Side-chain swaps in a minibinder for a Vibrio mannose permease

Our target was the N-terminal domain of subunit III Man of the PTS permease for mannose, from Vibrio.

The target sequence: MIAVILVGHGCFGSGLGQAVKQIIGFQENFSFIDFVEGISVPELEVLMLKELDRLETNDGVVFLTDLLGGSPFRVASQIALERDNIEVISGTNLQLCVEMLLEREEMSLTEFAQTALTCGHNGLTRLADELEKQQQATDIDGGI

The starting binder: SEEEEEERENAAKILRFYAALLAAGNLPRERYERAARALTRVIRKLRALRSQTAETRELIRRALRLRRRYEAAIERAREEERRRRRRRR

Every structure and every effect on binding here was a computer prediction, presumably a reasonable guess, but never a measurement.

The first trial put leucine in place of Ala38, on the binder's second helix, and lysine in place of Arg87, on its third. Ala38 grazed the target's Leu102 and Glu103, while Arg87 had no lasting contact. Carrying these swaps, the binder was predicted to attach far less firmly, and the starting design remained the current lead. The variant could not be placed reliably on the target. Perhaps leucine was too bulky for the space, though neither swap was tried alone.

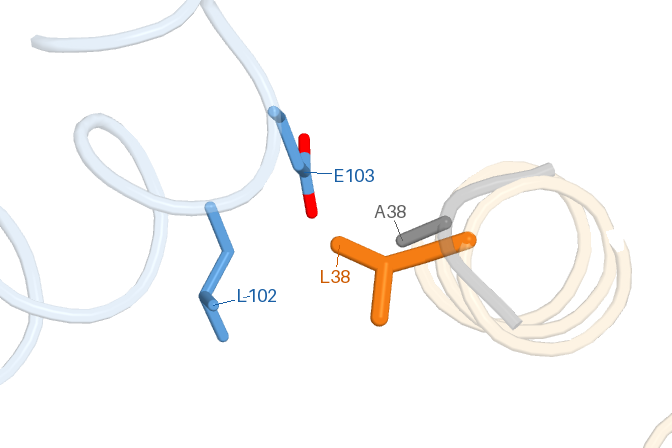
Leucine (orange) in place of the binder's Ala38 (gray), with the target's Leu102 and Glu103 in blue. The close-ups each come from a single predicted structure, whose polar contacts are dashed; the description keeps to bonds found in a majority of the models.

Next came glycine in place of Arg88, near the binder's tail, which had no hold on the target. Binding was computed for this swap, which neither helped nor hurt, so it was set aside. Glycine found no partner either.

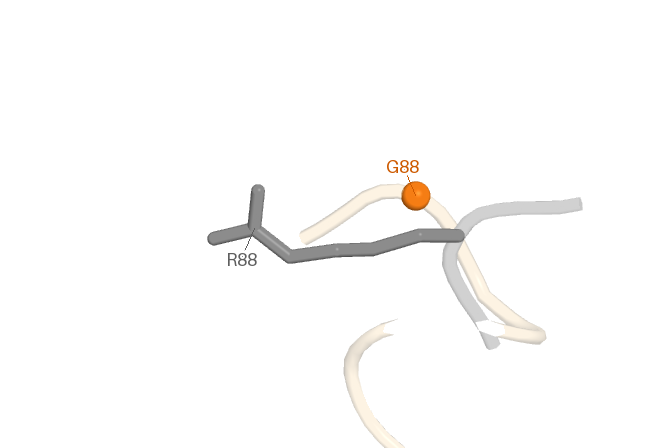
Glycine in place of the binder's Arg88, with no target residue near enough to draw.

The third trial put leucine in place of Glu6, a first-helix residue that brushed the target's Phe26. This variant's modelled binding was on par with that of the current lead, which stayed. Leucine lost that faint contact, suggesting it mattered little.

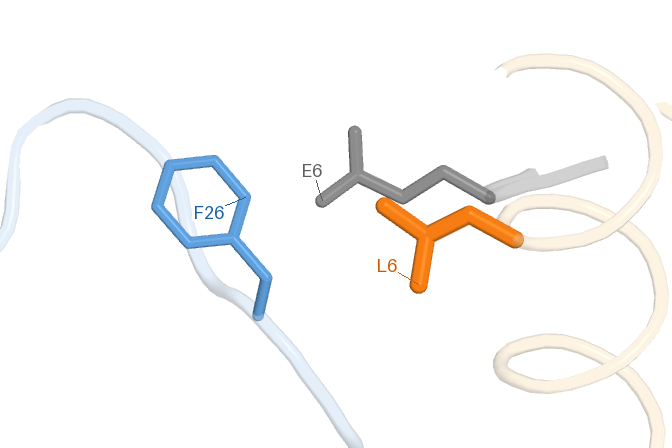
Leucine in place of the binder's Glu6, with the target's Phe26.

Then we had alanine in place of Pro28, in a binder loop, and methionine in place of Arg31, on the second helix. Pro28 just reached the target's Asn122, and Arg31 formed a salt bridge with the target's Glu99. Built from the current lead, this variant was predicted to be neither stronger nor weaker, and was not kept. Alanine made no contact, while methionine rested against Asn122. So the salt bridge seemed replaceable, possibly because the new packing compensated.

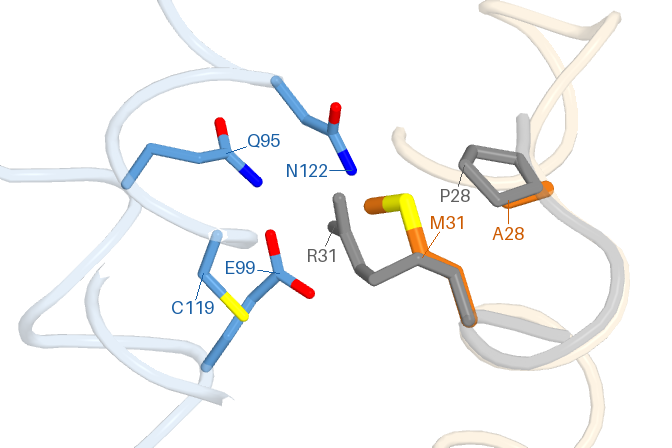
Methionine and alanine in place of the binder's Arg31 and Pro28, with the target's Gln95, Glu99, Cys119 and Asn122.

The fifth trial paired serine in place of Pro28, that light contact with the target's Asn122, with arginine in place of Glu80, off the interface on the third helix. As far as predicted binding went, the pair was beneficial, and the variant became the current lead. Neither new residue held on to the target, so the contacts did not explain the gain, and we could not credit either swap alone.

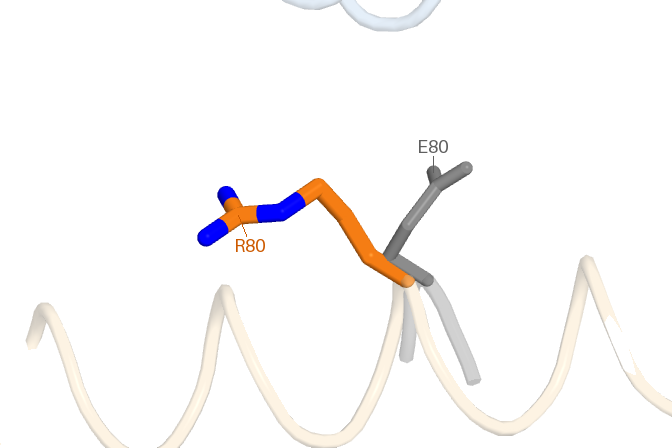
Arginine in place of the binder's Glu80, with no target residue in range.

On that background came tryptophan in place of Tyr18, on the first helix, and serine in place of the loop's Asn26. Tyr18 lay against the target's Leu102 and hydrogen-bonded to its Glu103. Asn26 leaned on the target's Lys133 and hydrogen-bonded to that residue's backbone. Carrying both swaps, the binder was expected to attach less firmly, and they were dropped. Tryptophan still met Leu102, but both hydrogen bonds were gone, and serine only skimmed the target's Ala137. Losing tyrosine's hydroxyl, a good donor to a carboxylate, may have been costly, but the loop swap could also have been responsible.

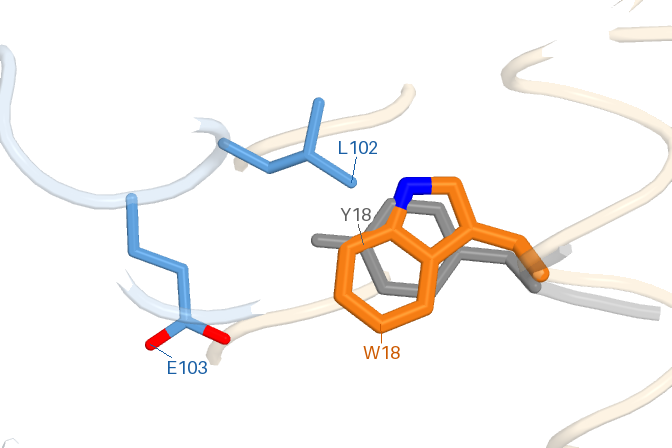
Tryptophan in place of the binder's Tyr18, with the target's Leu102 and Glu103.

The seventh trial put leucine in place of Ala24, a first-helix residue with no regular partner on the target. Binding was computed for this swap, which helped, and the variant became the current lead. Leucine had no such partner either, so the contacts offered no explanation. It might have steadied the binder's own fold, but that was only a guess.

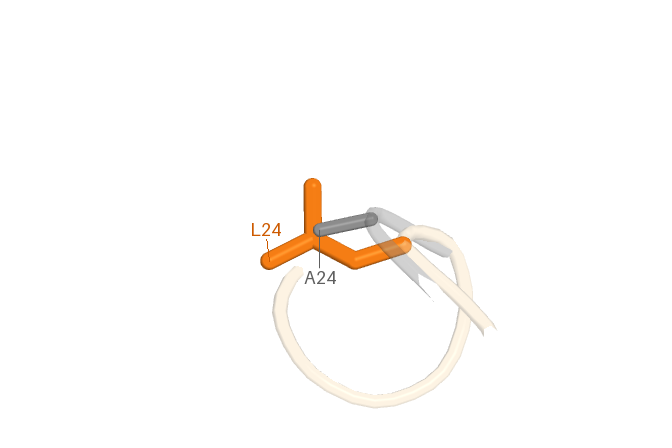
Leucine in place of the binder's Ala24, with no target residue close enough to show.

On the same helix came glycine in place of Ala12, also outside the interface. This variant's predicted binding matched that of the current lead, so alanine stayed. Glycine did not engage the target, and its tendency to loosen helices had no evident cost.

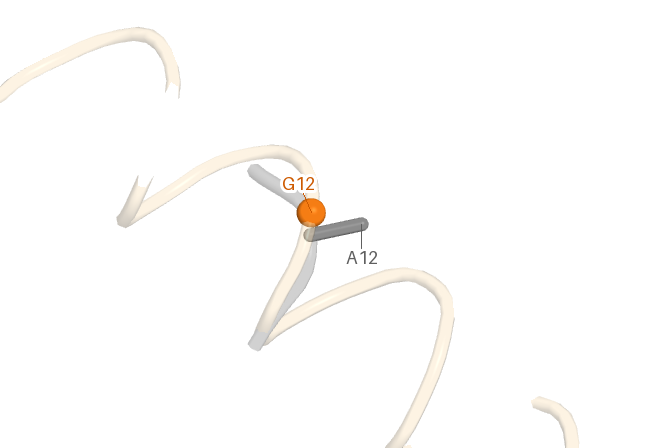
Glycine in place of the binder's Ala12, with no target residue nearby.

The ninth trial put glutamate in place of Arg31, which in the current lead formed a salt bridge with the target's Glu99 and lay against its Asn122. The resulting variant was predicted to be by far the weaker binder, and was discarded. Glutamate hydrogen-bonded to Asn122, and the bridge was gone. Now, remember that the methionine variant had also lost that bridge, without apparent harm. The likelier trouble was therefore repulsion, from setting a negative charge beside Glu99.

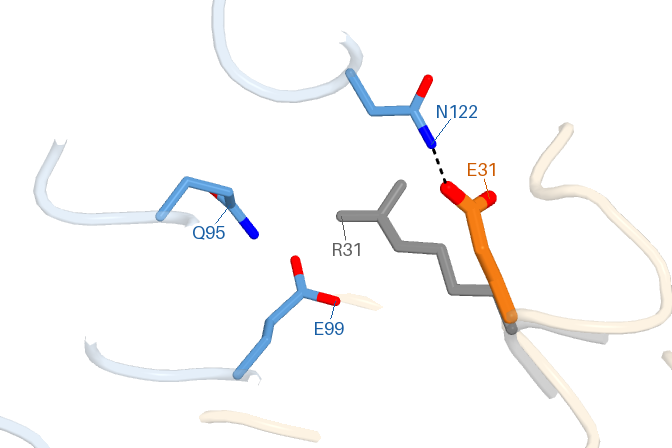
Glutamate in place of the binder's Arg31, with the target's Gln95, Glu99 and Asn122.

Next were arginine in place of Glu6 and glycine in place of Asn26. Both binder residues had only glancing contacts, Glu6 with the target's Phe26, and Asn26 by now with its Lys133 and Ala137. For modelled binding, the pair was neutral, and the current lead stood. Arginine settled against Phe26, while glycine let go of the target. Either these contacts counted for little, or the changes cancelled.

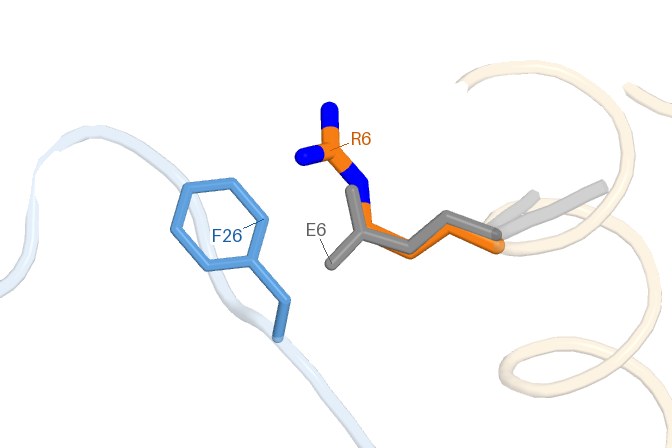
Arginine in place of the binder's Glu6, with the target's Phe26.

The eleventh trial put alanine in place of Glu7, on the first helix, and leucine in place of Glu55, on the third. Neither glutamate engaged the target. With these swaps, the binder was predicted to attach about as firmly, and they were left behind. The new residues also stayed clear of the interface, which probably explained the tie.

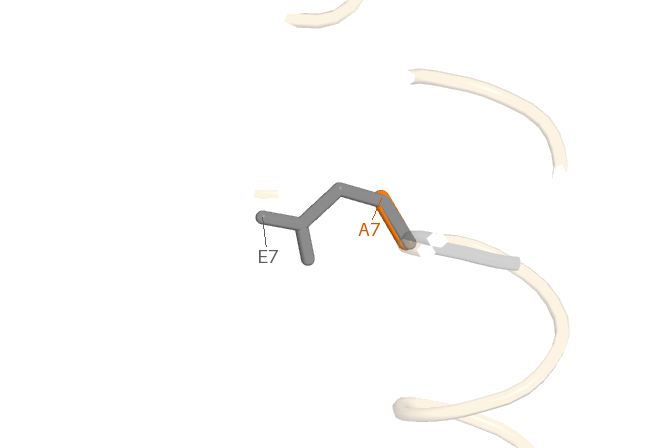
Alanine in place of the binder's Glu7, with no target residue in range.

Then came histidine in place of Arg34, on the second helix. This arginine pressed against the target's Glu103 and Thr115 and formed a salt bridge with that glutamate. Binding was computed for the swap, which hurt it badly, so arginine stayed. Histidine still touched both residues and added the target's Met107, but it made no salt bridge. Histidine is shorter and mostly uncharged, and extra packing apparently could not replace the charge pairing.

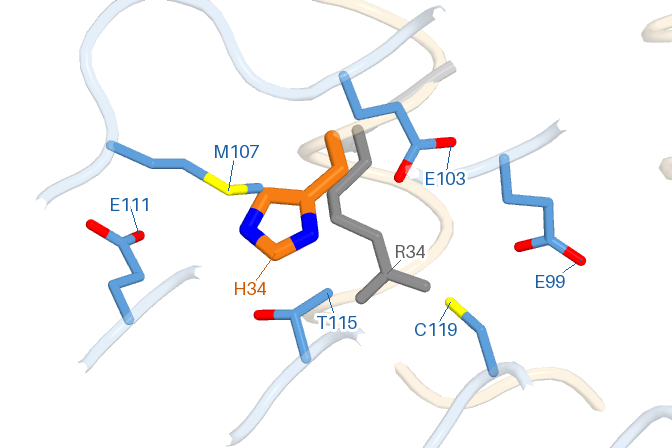
Histidine in place of the binder's Arg34, with target residues including Glu103, Met107 and Thr115.

Further along that helix, the thirteenth trial put arginine in place of Lys45, which had no persistent target contact. This variant's expected binding was level with that of the current lead, and it was not adopted. Arginine just reached the target's Glu28, and the binder's Lys13 picked up a contact with the target's Gln22, both seemingly to little effect.

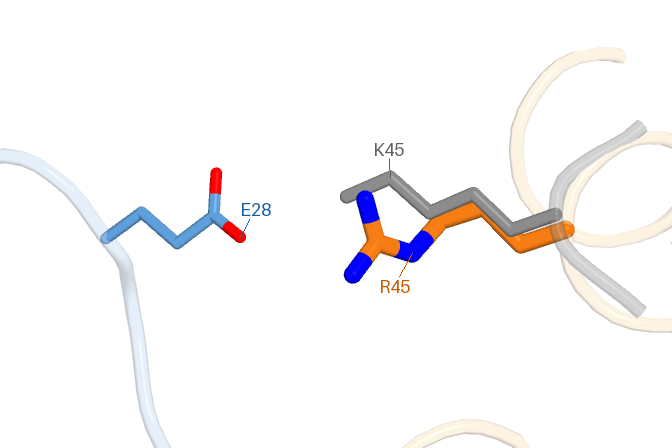
Arginine in place of the binder's Lys45, with the target's Glu28.

Glycine in place of Asn26 then returned, with alanine in place of Glu30 on the second helix. Asn26 brushed the target's Lys133 and Ala137, and Glu30 had no partner there. The variant was predicted to bind neither more strongly nor more weakly than the current lead, which was retained. Neither new residue held the target, though the binder's Lys13 again met the target's Gln22. Once more, the loop's faint contacts looked dispensable.

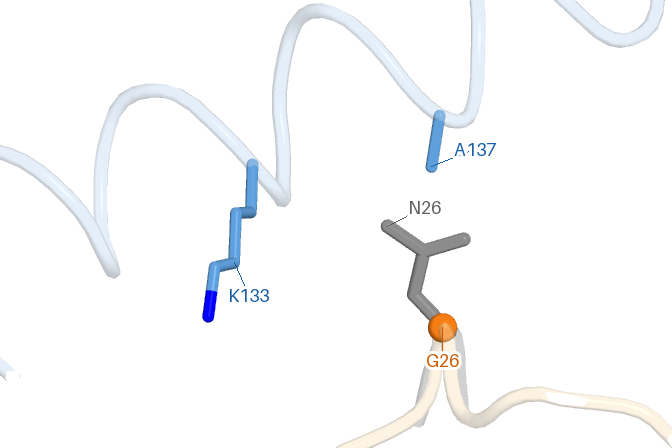
Glycine in place of the binder's Asn26, with the target's Lys133 and Ala137.

The fifteenth trial combined arginine in place of Lys13 with aspartate in place of Arg31. From the first helix, Lys13 hydrogen-bonded to the backbone of the target's Lys21 and lay along its Ile23 and Ile24. Arg31 still bridged to the target's Glu99 and touched its Asn122. As far as predicted binding went, the pair was severely detrimental, and it was dropped. Arg13 kept both isoleucine contacts and added the target's Gly25 but lost the hydrogen bond, while Asp31 only hydrogen-bonded to Asn122. Elsewhere, the binder's Asn10 lost its hydrogen bond to the target's Phe26 backbone, and the binder's Phe17 came off Ile24. A negative charge near Glu99 was again a plausible cause, though Arg13 may also have disturbed the first helix's fit.

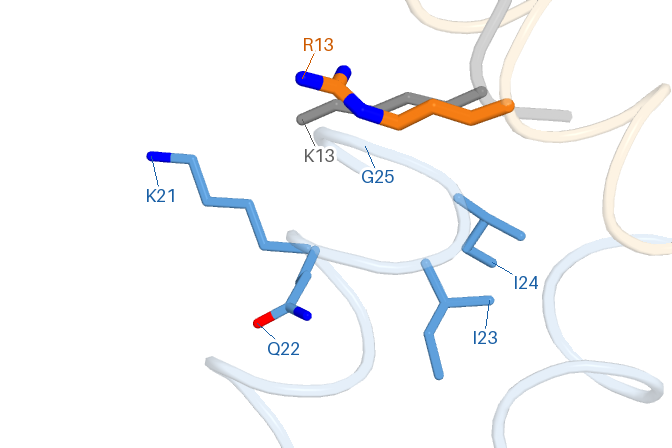
Arginine in place of the binder's Lys13, with the target's Lys21, Gln22, Ile23, Ile24 and Gly25.

The sixteenth trial put phenylalanine in place of Asn26, with its light touch on the target's Lys133 and Ala137, and isoleucine in place of Arg87, which sat off the interface. Carrying these swaps, the binder was expected to attach less firmly, so the current lead stood. Phenylalanine rested on Ala137, and isoleucine made no contact. Since glycine had been tolerated, a bulky ring may have fitted the loop poorly, but the two swaps were not separated.

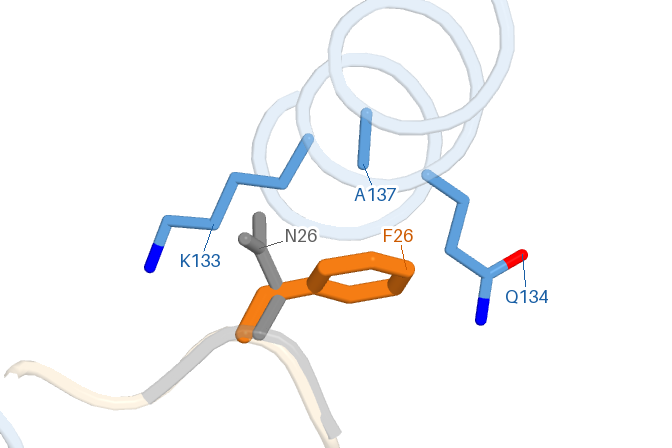
Phenylalanine in place of the binder's Asn26, with the target's Lys133, Gln134 and Ala137.

The best design overall, then, came from the seventh trial, with leucine in place of Ala24, serine in place of Pro28 and arginine in place of Glu80. It was predicted to bind better than the start, through a confidently modelled interface, although none of these residues kept contact with the target.

Its sequence: SEEEEEERENAAKILRFYAALLALGNLSRERYERAARALTRVIRKLRALRSQTAETRELIRRALRLRRRYEAAIERARERERRRRRRRR

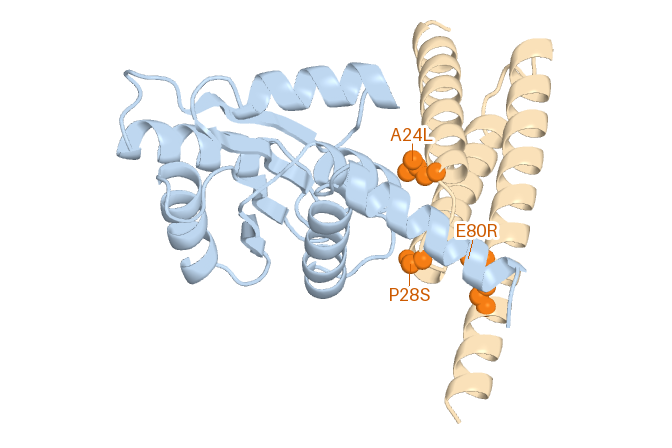
The whole final complex, with the target pale blue, the binder pale orange and the side chains that differ from the start as orange spheres.

So what did this target want? The predictions favored a design whose first helix laid hydrophobic Ile14 and Phe17 over the target's patch of Ile24, Val98 and Leu102. Beside them, the binder's Asn10 and Lys13 hydrogen-bonded to the target's backbone, and its Tyr18 offered a ring to Leu102 and a hydroxyl to Glu103. On the second helix, the long, positive side chains of Arg31, Arg34 and Arg41 met the target's Glu99, Glu103 and Glu105, respectively. The case for arginine was clearest at position 34, whereas position 31 also accepted methionine in a paired swap. Asn10, Ile14, Phe17 and Arg41 were never varied, so their roles rested on modelled contacts alone.

Above all, the predictions favored keeping Arg34 and avoiding an acidic residue at binder position 31. More tentatively, since those swaps came in pairs, they favored keeping Lys13 and Tyr18 and avoiding bulk at positions 26 and 38.